Scientist: The target is endoribonuclease YbeY from Bacillota, with this sequence: MVHINFQDRQERRSVPESLISKLTEVIEMALEYENLEDYECEVDLTLVDDAEIHQLNLEHRRIDKTTDVLSFPQYDAIKDMEDLPDPIYLGDIVISVERAIEQAKEFNHSFERELCFLTAHSMLHLFGYDHETDEAQKEMRALEESILEELGVTREV

The starting minibinder is: MLKRSEFISYLRRRGIPAAAAHMAWRELRDAGATTVDPSELTPEVRERIREEYEEAAEELENYR

All structures and binding outcomes here are computed, so experiments would have to confirm them.

Would the binder's R64K variant bind the target more weakly than the starting template, or more strongly?

Colleague: More weakly, by prediction, so the template stays. In the binder's terminal loop, R64 forms salt bridges with target D68 and E114 and lies against F107 and F117. Lysine keeps the aromatic contacts but loses both bridges, and binder R26 loses its bridge to target E150. Positive charge alone seems insufficient at 64, where arginine's reach and broad guanidinium group may matter.

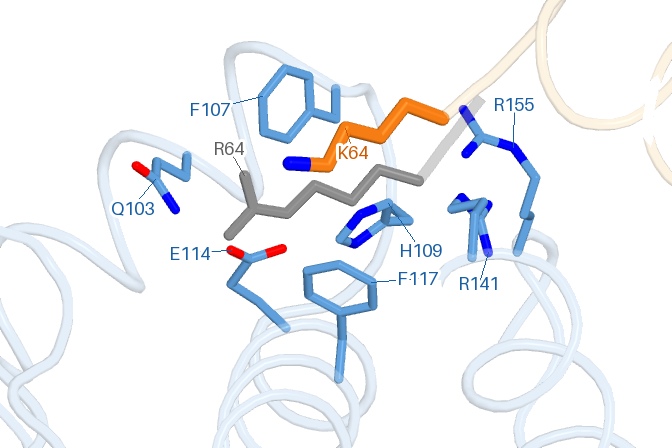
R64K, with the old side chain gray, the new one orange, and target residues including F107, E114 and F117 blue. The close-ups each come from a single predicted structure, whose polar contacts are dashed; the description keeps to bonds found in a majority of the models.

Scientist: What's the verdict on S5L/Y63S?

Colleague: Very unfavourable, with much weaker predicted binding. In the template, binder S5 in helix 1 only grazes target N35, while loop residue Y63 rests against target R155 and hydrogen-bonds through its backbone to R141. The variant has no reliable modelled placement, and neither mutation can be blamed alone.

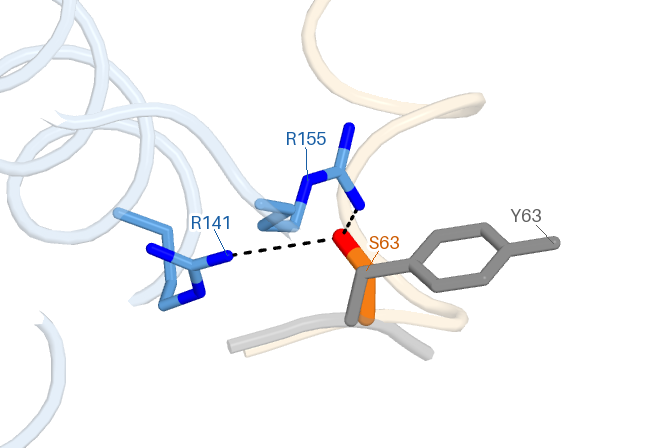
Y63S beside target R141 and R155.

Scientist: Would swapping the template for the R64Y variant improve our hit?

Colleague: No, a large predicted setback. Tyrosine hydrogen-bonds to target R113 and leans on R141 and R155, giving up the contacts with D68, E114, F107 and F117. Binder Y63 also loses its backbone bond to target R141. A neutral ring apparently cannot stand in for a cation beside those acids.

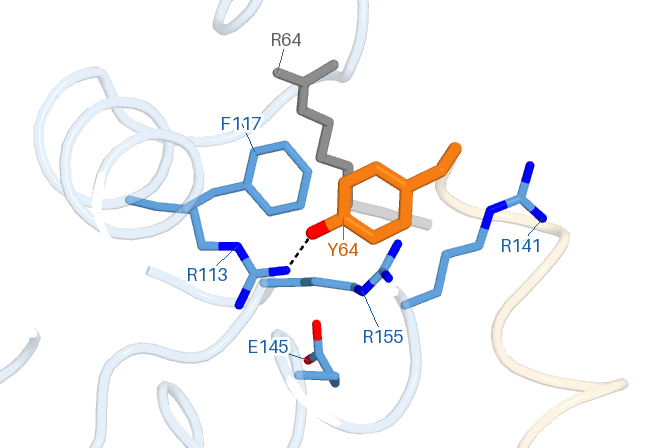
R64Y near target R113, R141 and R155, with the old binder laid onto the new pose.

Scientist: Label H22W/Y63P as gain, loss or neutral for binding.

Colleague: A predicted gain, and both mutations enter the template. In binder helix 2, tryptophan preserves histidine's contact with target Y33 and the hydrogen bond to its backbone, while the larger ring also reaches E32. Proline at 63 trades tyrosine's contacts with target R141 and R155 for one with F107. Broader packing or a stiffer loop could help, but this step doesn't separate the mutations.

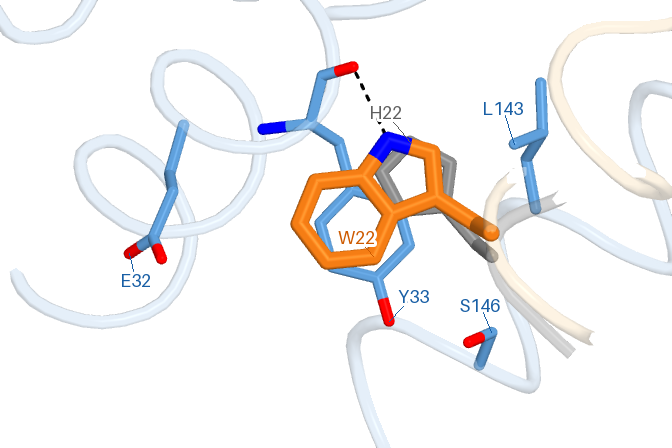
H22W among target E32, Y33, L143 and S146.

Scientist: Can you tell me whether S5N/A57G improves or worsens binding?

Colleague: It's predicted to worsen it greatly. In the new template, binder S5 makes a backbone hydrogen bond to target N35, and A57 in binder helix 3 touches target K138. Glycine removes a methyl group and tends to loosen helices, but the variant can't be placed with confidence, so the cause stays unresolved.

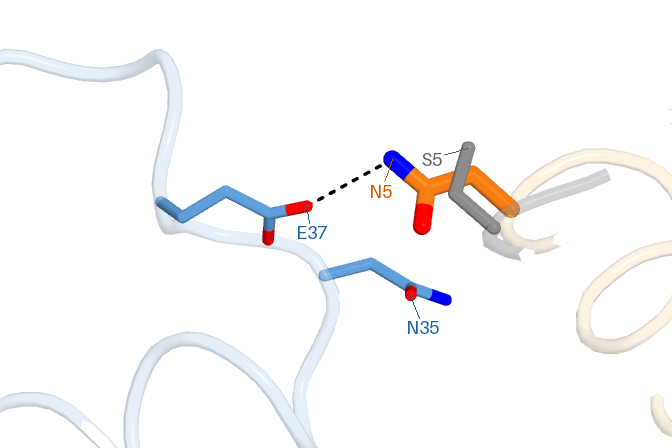
S5N near target N35 and E37.

Scientist: Would R26K bind more weakly than the template, or more strongly?

Colleague: More strongly, the predictions say, so it's carried forward with H22W/Y63P. From binder helix 2, both arginine and lysine hydrogen-bond to target S146, pair with E149 and E150, and lie against E150. Either cation suits this acidic patch, and the contacts don't explain lysine's advantage.

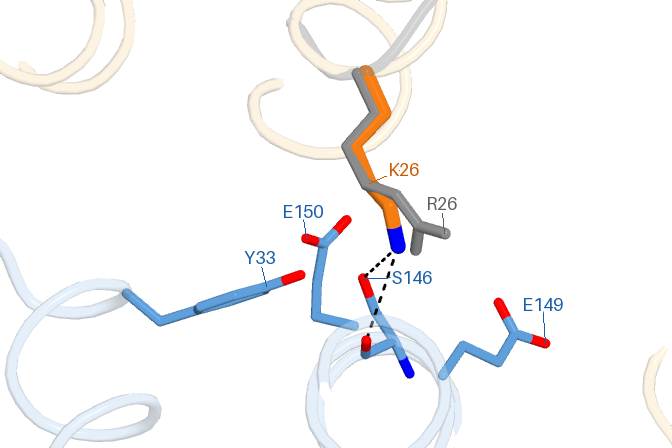
R26K with target Y33, S146, E149 and E150.

Scientist: What's the verdict on R64L?

Colleague: Strongly unfavourable for predicted binding. Binder R64 now has backbone hydrogen bonds with target H109, R113 and R155, besides its salt bridges and aromatic contacts. Leucine offers hydrophobic surface but no charge for target D68 and E114. That is a plausible cause, though no dependable bound arrangement emerges to show it.

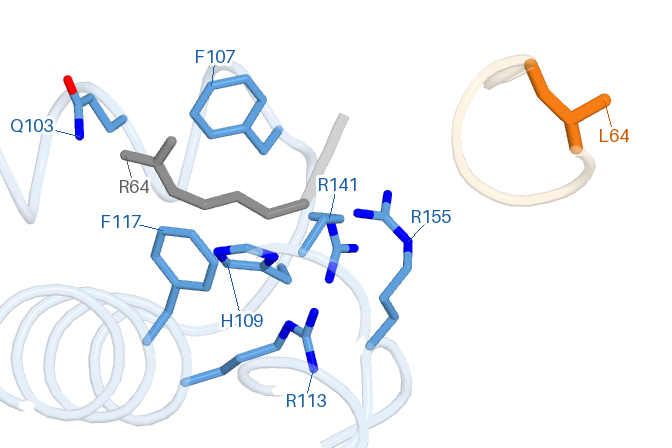
R64L near target F107, R113 and F117, with the variant laid onto the earlier design's pose.

Scientist: Would replacing the template with I8F/E58Q improve our hit?

Colleague: No, a major setback is predicted. Binder I8 in helix 1 just brushes target N35, while E58 in binder helix 3 forms a salt bridge with target K138. Phenylalanine adds bulk and glutamine removes the charge. Either could hurt, and the variant's placement is too uncertain to say more.

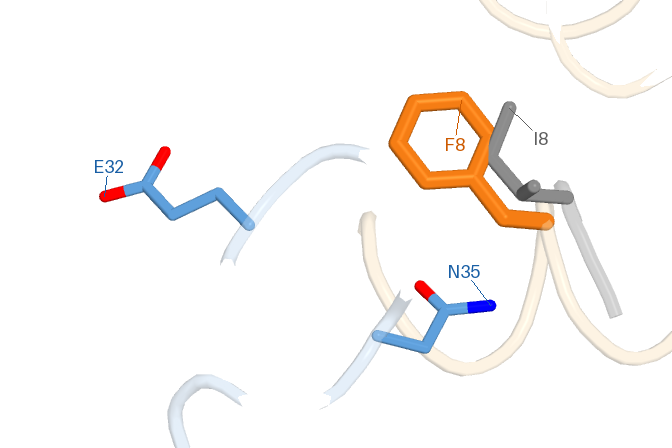
I8F beside target E32 and N35.

Scientist: Is Y53F a gain, a loss or neutral?

Colleague: A large predicted loss. Y53 in binder helix 3 hydrogen-bonds to the backbone of target E139. Phenylalanine lacks the hydroxyl and settles against target A142 instead. Binder K26 also loses its bridge to target E149, and binder E61 its backbone bond to target R141. The hydroxyl may therefore help seat the wider interface.

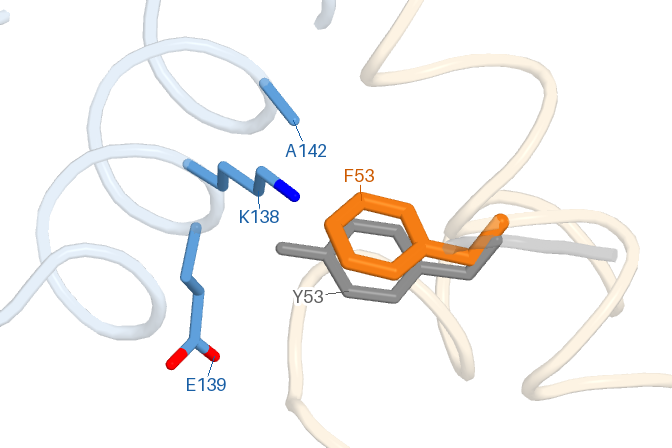
Y53F with target K138, E139 and A142.

Scientist: Does I8V/R29N improve or worsen binding?

Colleague: It worsens predicted binding sharply. Valine at 8 skims target N35 much as isoleucine does. In binder helix 2, R29 pairs with target E150, whereas the shorter, neutral asparagine finds no lasting partner. Binder K26 stops resting against target E150, and binder E61 loses its links to target R141 and R155. The missing charge is the likelier cause, though this step doesn't isolate it.

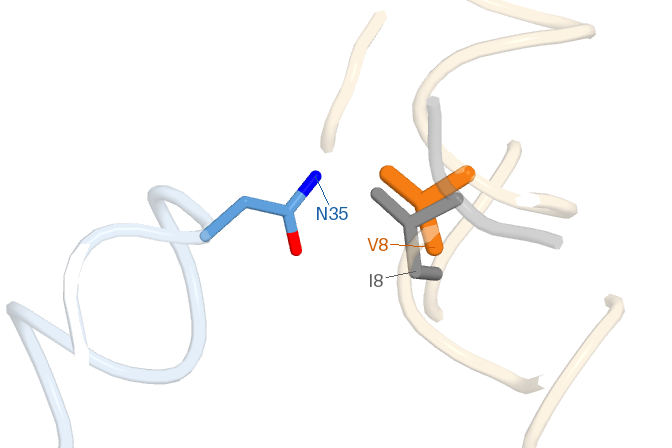
I8V beside target N35.

Scientist: Would L60Y/R64Q bind more weakly than the template, or more strongly?

Colleague: Far more weakly, as modelled. Tyrosine at binder loop position 60 covers target R141, A142 and E145, just as leucine does. Glutamine at 64 reduces arginine's whole network to a glancing contact with target R155, and binder E58 loses its bridge to target K138. The other mutations at 64 point toward R64Q, but they don't show that L60Y is harmless.

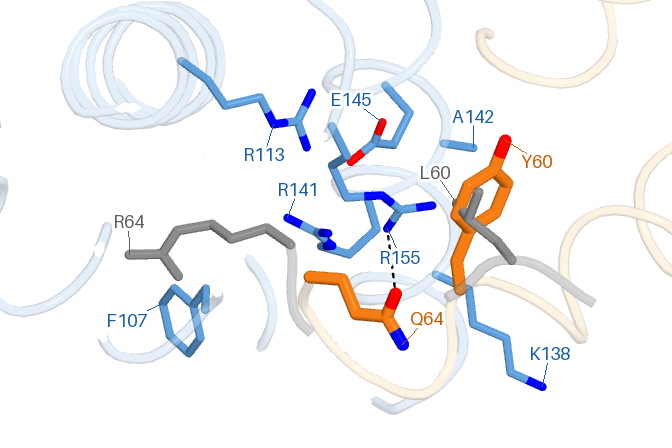
L60Y/R64Q among target F107, R141, A142, E145 and R155.

Scientist: What's the verdict on R12N?

Colleague: Unfavourable, with far weaker binding expected. From binder helix 1, R12 forms a salt bridge with target E34 and a hydrogen bond with Y129. Asparagine holds neither, probably for lack of reach and charge. Binder S5, K26 and E58 also lose their links to target N35, E149 and K138, respectively. A new contact between binder A57 and target K138 doesn't make up for that.

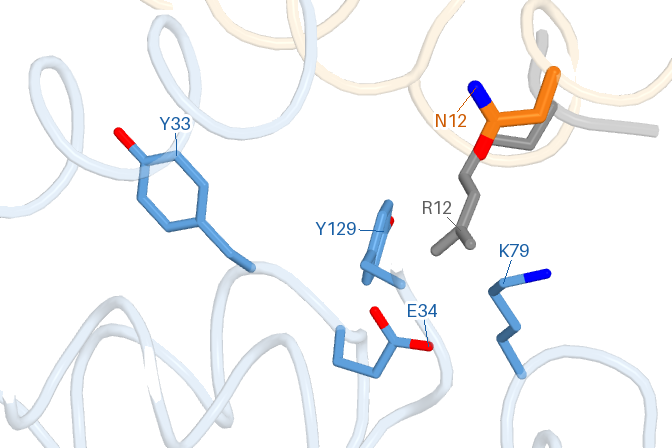
R12N with target Y33, E34, K79 and Y129.

Scientist: Would swapping the template for R64M improve our hit?

Colleague: No, it's a severe computed setback. Methionine is long and flexible but uncharged, and of arginine's partners it retains only target F117. Binder L60 also comes away from target R141 and E145, and binder K26 loses its bridge to target E149. Length without charge seems insufficient here.

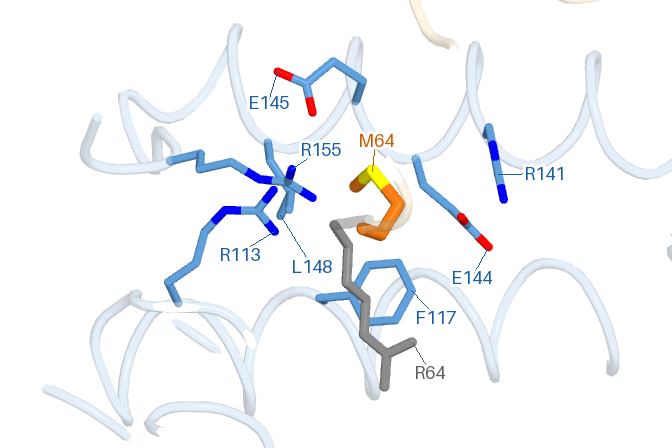
R64M near target R113, F117, R141 and R155.

Scientist: Label A19I as gain, loss or neutral.

Colleague: Loss, and a large one in the predictions. A19 in binder helix 2 sits against target L143 and hydrogen-bonds through its backbone to E139. Isoleucine touches target A142 and L143, but binder positions 18 and 19 both lose their backbone bonds to target E139. Binder K26 loses its bridge to target E149, although binder I8 gains contact with target N35. The branched side chain may keep the helix from approaching closely.

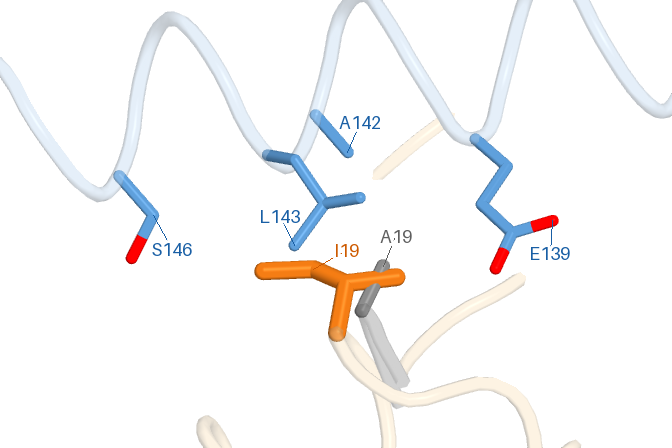
A19I among target E139, A142, L143 and S146.

Scientist: Can you tell me whether A18L improves or worsens binding?

Colleague: It improves predicted binding and joins the template. Alanine at this helix 2 position touches target L143 and makes a backbone bond to E139. Leucine preserves both and also reaches target Y33. The benefit probably comes from extra hydrophobic contact that leaves the backbone bond intact.

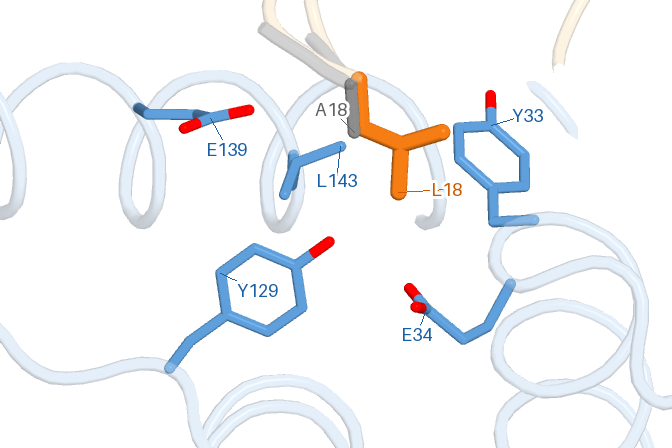
A18L with target Y33, E139 and L143.

Scientist: Would E61Y bind more weakly than that template, or more strongly?

Colleague: More weakly, by prediction, so it isn't kept. Binder loop residue E61 pairs with target R155 and makes a backbone bond to R141. Tyrosine has no persistent target contact. Binder L60 also loses touch with target R141, while binder A19 gains packing against target E139. The acid probably helps tether the loop.

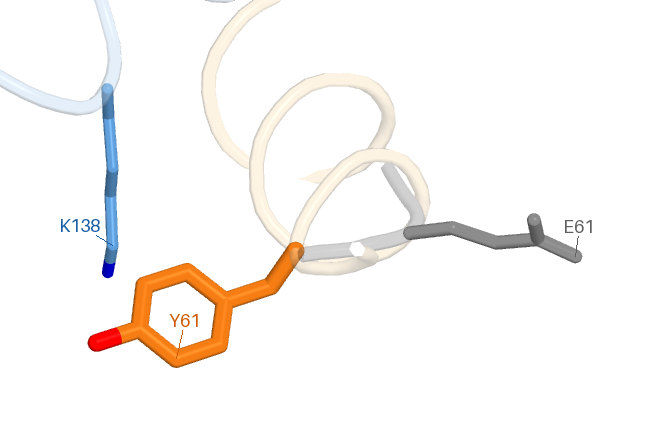
E61Y near target K138, with the old binder laid onto the new pose.

Scientist: Which design comes out best overall?

Colleague: A18L/H22W/R26K/Y63P, which has a confidently modelled interface and is predicted to bind far better than the start. Its sequence is: MLKRSEFISYLRRRGIPLAAAWMAWKELRDAGATTVDPSELTPEVRERIREEYEEAAEELENPR

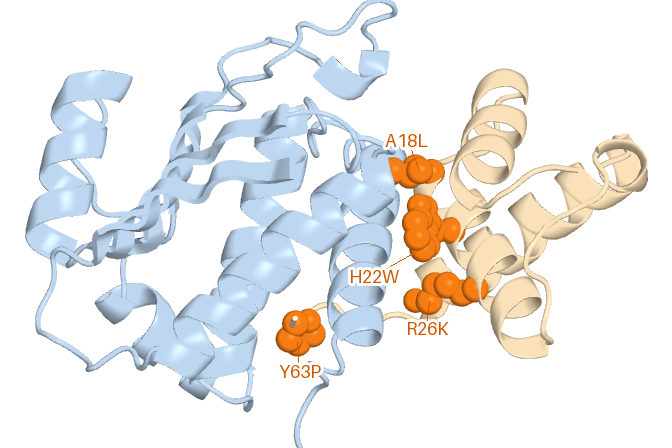
The whole final complex, with the target pale blue, the binder pale orange, and side chains that differ from the start as orange spheres.

Scientist: What does this target want from a binder?

Colleague: The predictions favour cations facing its acidic patches: binder R12 at target E34, binder K26 at target E149 and E150, and binder R29 at target E150. Binder R4 also pairs with target E32 and E37, though no step varies it. The best-supported requirement is arginine at 64, joining target D68 and E114 while touching F107 and F117. Which cation matters, since lysine does better at 26 and worse at 64.

They also favour leucine at binder 18 against target Y33 and L143, a small alanine at binder 19, tyrosine's hydroxyl at 53 for the backbone of target E139, and glutamate at 61 for target R155. Binder W22 and P63 are supported as a pair, while L60 supplies packing around target A142.

The changes to avoid, on these predictions, are neutralising the salt-bridging residues, replacing binder R64, removing the hydroxyl at 53, and adding branched bulk at 19. Extra size looks useful where it adds contact and preserves the existing hydrogen bonds.